Engineer: The site on our target, a bacterial YchJ-like middle NTF2-like domain-containing protein, mixes aromatic rings and prolines with charged side chains. How does a 92-residue minibinder cover the greasy parts while satisfying the polar ones?

Target: MSSLPPKICPCQPNSAQARRYVDCCQPIHADITRAERPEQLMRARYSAFCLSLADFLIDSWDPAHCPARADLEGAGPQWLALEILDSGQDADTGMVRFHATFFEQGKFQQLQELSRFHHDGHHWRYVDGDAEWHTLTPGRNSLCPCGSGKKIKRCCTA

Starting binder: MSEEEEERERALRVIEEMLRYIEEFVARNENSEESQEEFINELQRKARRGDPDLRRQYAILAWMYFTGSLSFQEFIEELTVALEKLREELQQ

Predicted starting complex, target first:
Amino acid sequence: MSSLPPKICPCQPNSAQARRYVDCCQPIHADITRAERPEQLMRARYSAFCLSLADFLIDSWDPAHCPARADLEGAGPQWLALEILDSGQDADTGMVRFHATFFEQGKFQQLQELSRFHHDGHHWRYVDGDAEWHTLTPGRNSLCPCGSGKKIKRCCTA
Amino acid sequence: MSEEEEERERALRVIEEMLRYIEEFVARNENSEESQEEFINELQRKARRGDPDLRRQYAILAWMYFTGSLSFQEFIEELTVALEKLREELQQ
Repeated sequence: MSSLPPKICPCQPNSAQARRYVDCCQPIHADITRAERPEQLMRARYSAFCLSLADFLIDSWDPAHCPARADLEGAGPQWLALEILDSGQDADTGMVRFHATFFEQGKFQQLQELSRFHHDGHHWRYVDGDAEWHTLTPGRNSLCPCGSGKKIKRCCTA
Repeated sequence: MSEEEEERERALRVIEEMLRYIEEFVARNENSEESQEEFINELQRKARRGDPDLRRQYAILAWMYFTGSLSFQEFIEELTVALEKLREELQQ
């Protein structure tokens, strides 16, 4: 049985203002040229990782840097939150700085990356990035890194 | 020396530096999550100075480690193999 698409877009915060998937990343997943800015492509790529959309990930990657399809298929970690800190573009190049938080092997992990993008004349593509990986060790009474506003002991680790 | 040969030399130096750094870390036999995290992030910083093939291989393996597809030991082994292969290709 295949999973159903989410109602709330995976790239959105855990809040009442979160956009629906059909109004956020789904149009870009259906037509990659609708990503008009690097930030939009980054959100669509994050959502594609959450939804295991290998075809979209490959289409969104610079061909010289794209991993093998087998490396993009299969279950990924439990993605929890995306935070875009900065983004910009100059002609056909772009950048996005973001933090992506996930839960794996009983730990909160955060990818912090400055990603580079290039517009190939048809659509934006991810090239590569300067990534750092961090294990988060928040206390049980701290707010959950997923952004729900709940304490950790009553959220992802419950 | 041509621009292409200079780029090849720089790429080889990065690979050799990373292989030495791996050997030194393994010899220290440290197992804390903090030491492993810093080791991996330092390897990333070194890899940034490499050619596109090195940067791609490192990114894939680090992704697989942090997202749970590889153990730390498997990450070290796979990265060592990838670095040796890239060195061999550059030395022709």

Analyst: It begins with helix 2 along a target strand and helix 3 against aromatics and loops. All structures and binding changes here come from computation, not experiment. Each trial mutates the incumbent, the best binder so far.

Engineer: Take R55H and F66L. In helix 3, Arg55 forms a salt bridge with target Asp128, and Phe66 rests on target Trp133.

Analyst: The pair ranks far worse, with no reliable pose. Histidine is mostly uncharged and leucine lacks a ring, so either contact may suffer.

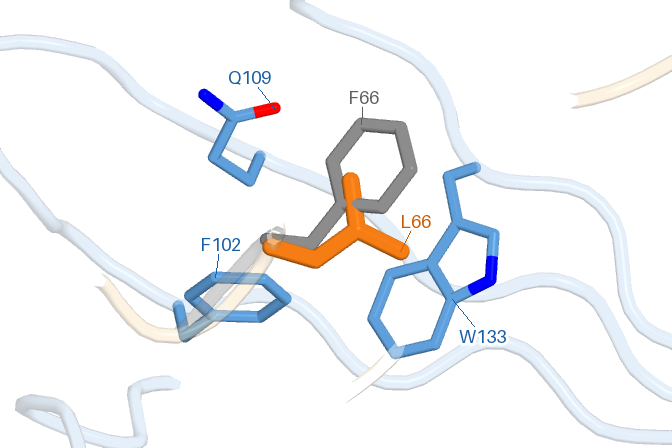
F66L overlaid on the earlier pose near target Phe102, Gln109 and Trp133, with the old side chain gray, the new orange and the target blue. Each close-up shows one of several predicted models, with close polar atoms joined by dashes; the discussion ignores those that don't recur across predictions.

Engineer: What about R55K with T67Y? Thr67, also in helix 3, touches target Pro77.

Analyst: The predicted effect is negative, and the placement is uncertain. Lysine keeps the charge, so I suspect tyrosine's bulk.

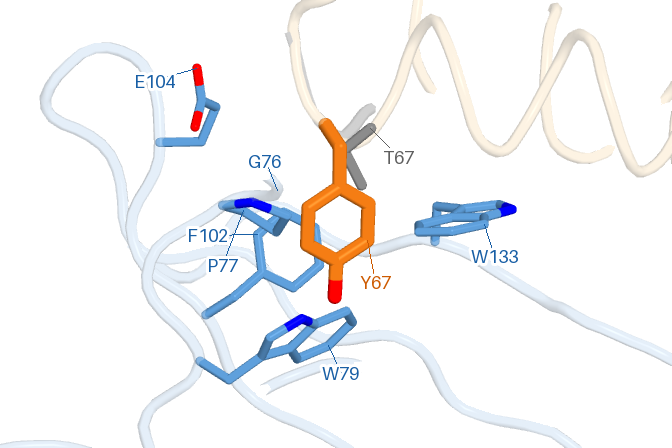
T67Y overlaid on the earlier pose near target Pro77, Trp79 and Phe102.

Engineer: And A59W with I60V, mid-helix 3? Ala59 has no steady partner, while Ile60 meets target Pro67.

Analyst: This ranks better and becomes the incumbent. Trp59 lies against target Trp61 and Pro67, and Val60 touches target Pro67 and Asp71. The big ring probably covers nonpolar surface that alanine cannot reach.

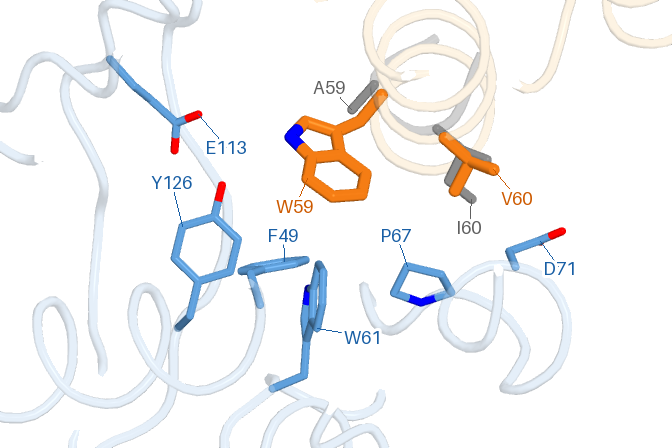
A59W and I60V near target Phe49, Trp61, Pro67 and Asp71.

Engineer: Next are F66M and T67N, at the contacts with target Trp133 and Pro77.

Analyst: They are predicted to strengthen binding, and both stay. Met66 reaches target Trp79, Phe102 and Trp133, perhaps because a flexible chain fits between rings. Asn67 hydrogen-bonds to the backbone of target Ala75. Either could explain the gain.

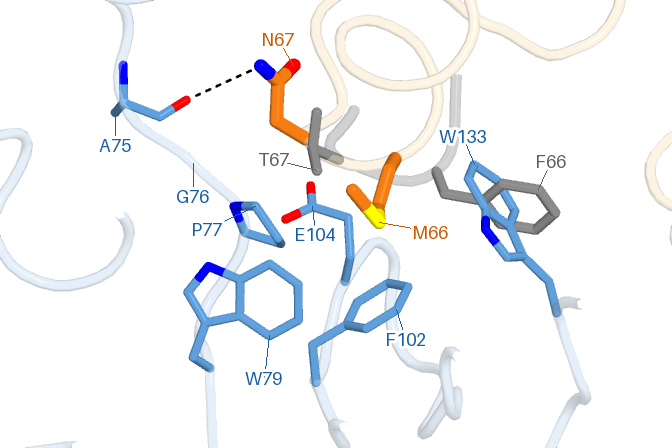
F66M and T67N near target Ala75, Pro77, Trp79, Phe102 and Trp133.

Engineer: In helix 2, N41V and Q44R? Asn41 touches target Glu132 and hydrogen-bonds to target Trp133's backbone; Gln44 grazes target Ala131.

Analyst: The variant ranks far lower, without a dependable pose. Valine's side chain cannot hydrogen-bond, a plausible cost, though arginine might also crowd the strand.

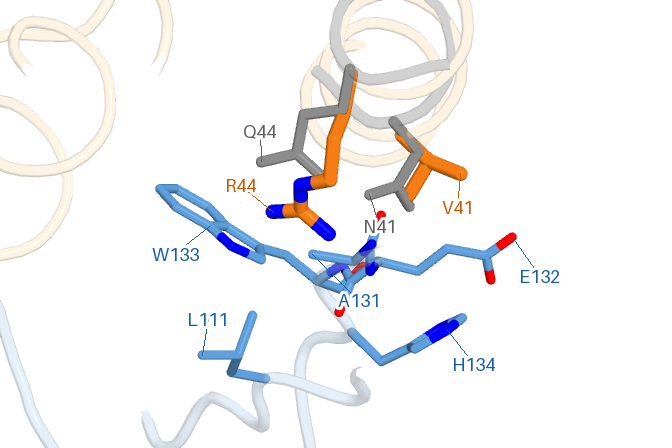
N41V and Q44R overlaid on the earlier pose near target Ala131, Glu132 and Trp133.

Engineer: Consider R56I and G68L. Arg56, in helix 3, lies along target His65, Cys66 and Pro67 and bonds to target Ala64's backbone. Gly68, in the following binder loop, brushes target Glu104 and Gln105.

Analyst: The predicted effect is strongly negative, and the binding mode is unresolved. Isoleucine lacks arginine's reach, and leucine may strain a turn suited to glycine.

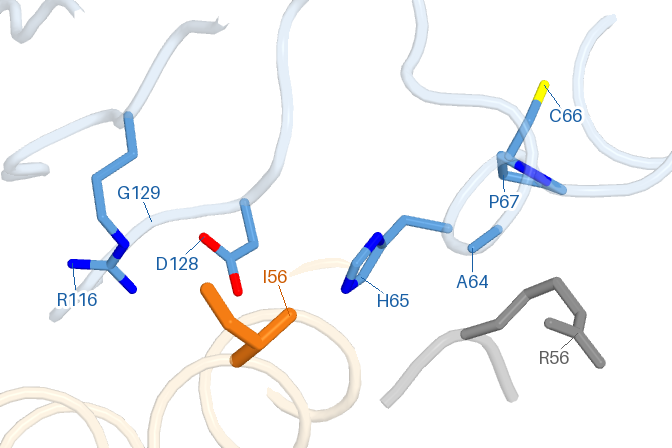
R56I overlaid on the earlier pose near target Ala64, His65, Cys66 and Pro67.

Engineer: How about W63Y and M64K in helix 3? Trp63 touches target Phe49, Gly76, Pro77 and Trp79; Met64 has no consistent contact.

Analyst: Together they rank higher and are carried forward. Tyr63 retains target Phe49 and Pro77, while Lys64 forms a salt bridge with target Asp71. A smaller ring seems sufficient, and the charge pairing may add to it.

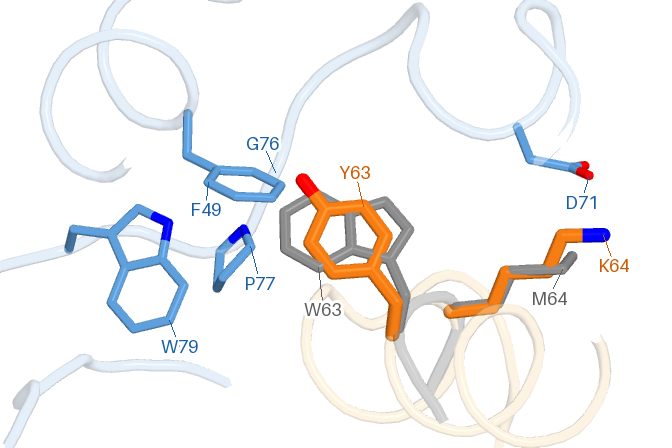
W63Y and M64K near target Phe49, Asp71, Pro77 and Trp79.

Engineer: Then W59Y and M66I? Trp59 now contacts target Phe49, Trp61, Pro67 and Leu72, and Met66 contacts target Pro77, Trp79, Phe102 and Trp133.

Analyst: They are predicted to weaken binding greatly, and no trustworthy pose emerges. Tyrosine offers less surface, and branched isoleucine may fit poorly among the rings.

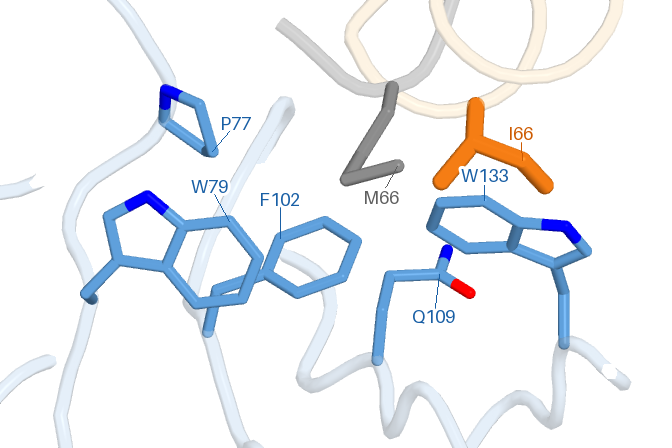
M66I near target Pro77, Trp79, Phe102 and Trp133.

Engineer: What of N41H and Y63L? Asn41 holds the target's Trp133 backbone, and Tyr63 meets target Phe49 and Pro77.

Analyst: That combination ranks far worse and docks ambiguously. Histidine may miss asparagine's hydrogen-bond geometry, or leucine may be a poor substitute for a flat ring.

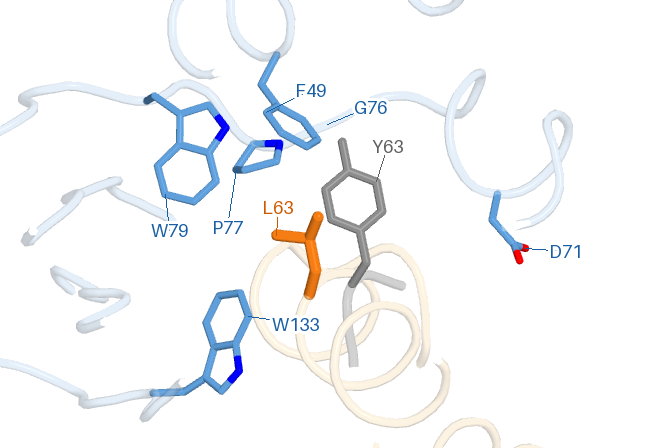
Y63L near target Phe49, Pro77 and Trp79.

Engineer: Suppose Y63F comes with R48Q. Arg48, in helix 2, forms a salt bridge with target Asp130.

Analyst: The ranking is about level, so the incumbent stays. Phe63 keeps tyrosine's partners, suggesting the hydroxyl is dispensable. Gln48 hydrogen-bonds to target Asp128 and the Gly129 backbone, possibly offsetting the lost bridge.

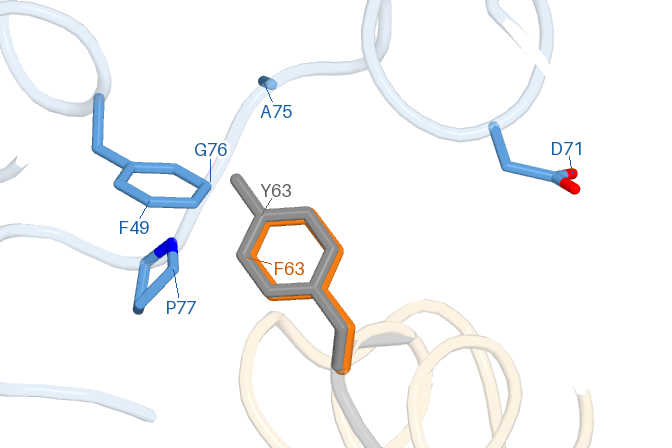
Y63F near target Phe49 and Pro77.

Engineer: And N67Q with L70M? Asn67 bonds to target Ala75's backbone and touches target Gly76 and Pro77. Leu70, in the binder loop, has no regular partner.

Analyst: This one ranks lower. Gln67 keeps the same partners and Met70 finds none, so the contacts leave the drop unexplained.

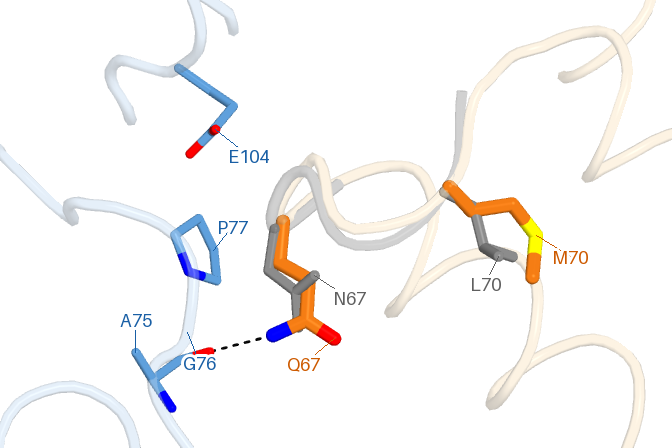
N67Q and L70M near target Ala75, Gly76 and Pro77.

Engineer: Now Q44V and G68D. Gln44 leans on target Ala131, and Gly68 skims target Glu104 and Gln105.

Analyst: The predicted effect is sharply negative, with no settled pose. Aspartate could repel target Glu104, but replacing glycine at all, or changing Gln44, would fit the earlier trials too.

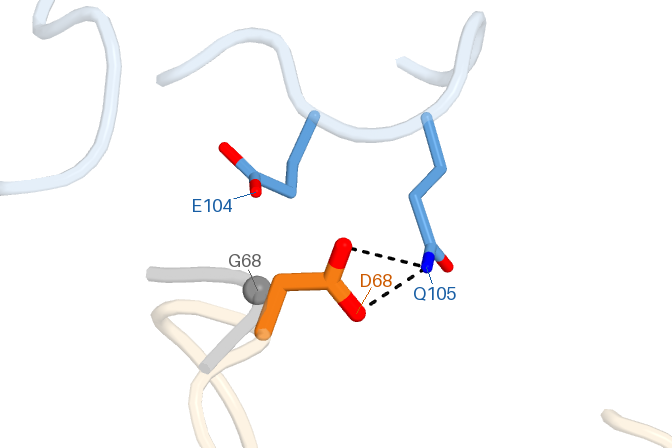
G68D near target Glu104 and Gln105.

Engineer: In helix 2, E37I and R48G? Glu37 touches target Trp133 and His134 and bonds to target Thr135's backbone. Arg48 still pairs with target Asp130.

Analyst: The pair ranks better, giving a new incumbent. Ile37 sits on target Trp133, and Gly48 has no lasting contact. Nonpolar cover for that ring may outweigh the lost polar bonds, though neither mutation is isolated.

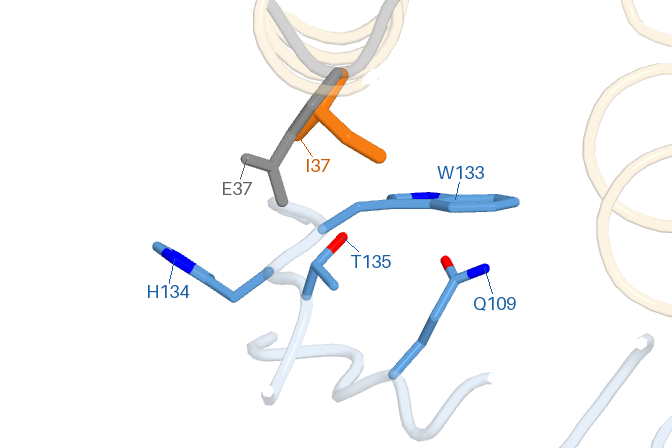
E37I near target Trp133, His134 and Thr135.

Engineer: What do E33D and S69Q do? Glu33, in helix 2, forms a salt bridge with target Lys107 and a hydrogen bond with target Thr135. Ser69, in the binder loop, has no steady partner.

Analyst: They are predicted to weaken binding. Asp33 keeps the bridge but loses target Thr135, and Gln69 only grazes target Ala75. Binder Met66 also leaves target Pro77 and Trp79, which may matter.

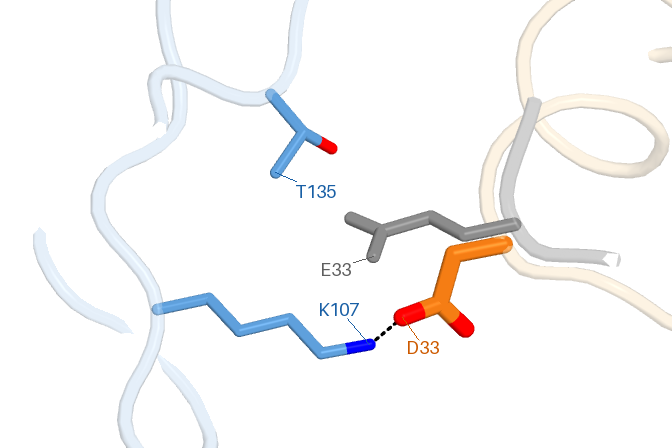
E33D near target Lys107 and Thr135.

Engineer: And E33D with Q44S, at the contact with target Ala131?

Analyst: The ranking is essentially unchanged, and neither is kept. Asp33 again holds only the bridge, and Ser44 is left in marginal contact. Aspartate thus seems tolerable, casting suspicion on Gln69 in the previous trial.

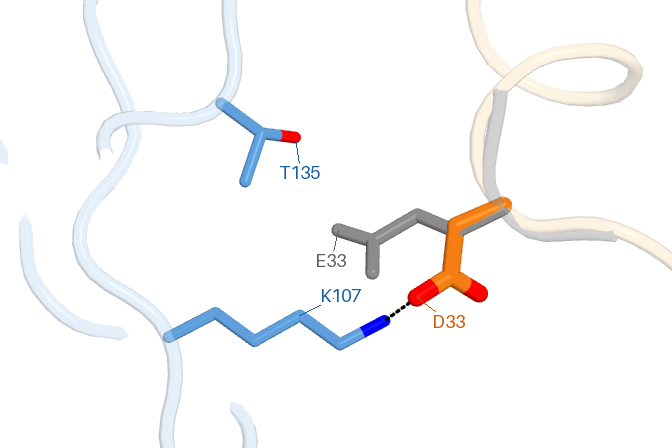
E33D, from the variant with Q44S, near target Lys107 and Thr135.

Engineer: Take R55K with N67T. Arg55 bonds to target His65 and Asp128, and Asn67 to target Ala75's backbone.

Analyst: The predicted effect is positive, and both are adopted. Lys55 keeps the salt bridge and rests on target His65. The restored Thr67 touches target Pro77 and Phe102, perhaps a snugger nonpolar fit. This supports tyrosine as the problem in the earlier R55K trial.

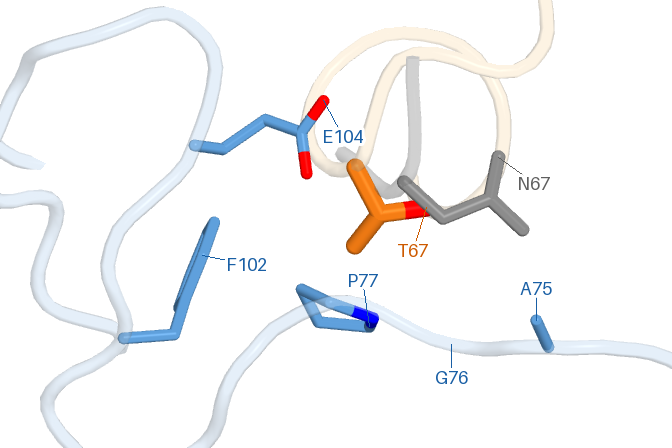
N67T near target Ala75, Pro77 and Phe102.

Engineer: What about E34A and F39L, at helix 2 positions without steady target contact?

Analyst: The variant ranks about the same and is set aside. Neither new residue engages the target, which probably explains it.

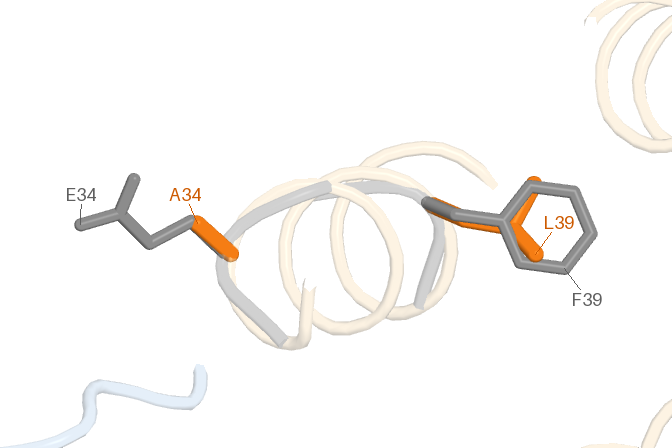
E34A and F39L, with no target residue close enough to draw.

Engineer: And E33D with R56Y? Glu33 still engages target Lys107 and Thr135, and Arg56 lines target His65, Cys66 and Pro67.

Analyst: That ranks far lower. Asp33 keeps its bridge. Tyr56 bonds to target Asp71 and the Ala68 backbone but leaves target His65, while binder Pro52 loses target Ala64 and His65. Since Asp33 seems tolerable elsewhere, loosening that loop is the likelier cause.

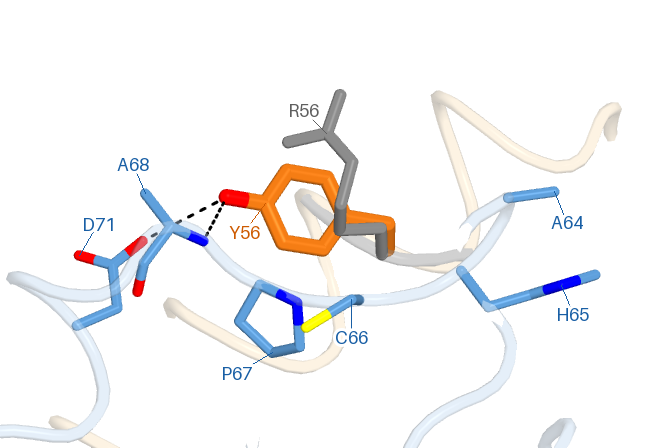
R56Y near target His65, Pro67, Ala68 and Asp71.

Engineer: Which design is best overall?

Analyst: The incumbent carrying E37I, R48G, R55K, A59W, I60V, W63Y, M64K and F66M. It ranks far better than the start, with a confidently predicted interface.

Final binder: MSEEEEERERALRVIEEMLRYIEEFVARNENSEESQIEFINELQRKAGRGDPDLKRQYWVLAYKYMTGSLSFQEFIEELTVALEKLREELQQ

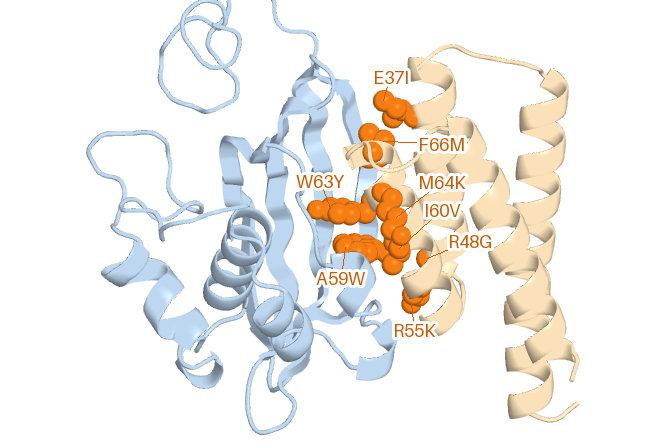
The final complex, with the target pale blue, the binder pale orange and side chains changed from the start as orange spheres.

Engineer: So what does this target want?

Analyst: The predictions favor a nonpolar center on the binder: Trp59 against target Phe49, Trp61, Pro67 and Leu72, Val60 beside it, an aromatic at 63, and compact Thr67 on target Pro77 and Phe102. Flexible Met66 and Ile37 cover target Trp133.

Around that, they favor Asn41 bonding to the target's strand, Arg56 along its His65 loop, positive charges at 55 and 64 facing target Asp128 and Asp71, and an acid at 33 facing target Lys107.

They disfavor replacing binder Asn41, Arg56 or Gly68, shrinking Trp59, putting leucine at 63, leucine or isoleucine at 66, or a long or bulky side chain at 67. Every mutation comes paired, so these preferences remain inferences.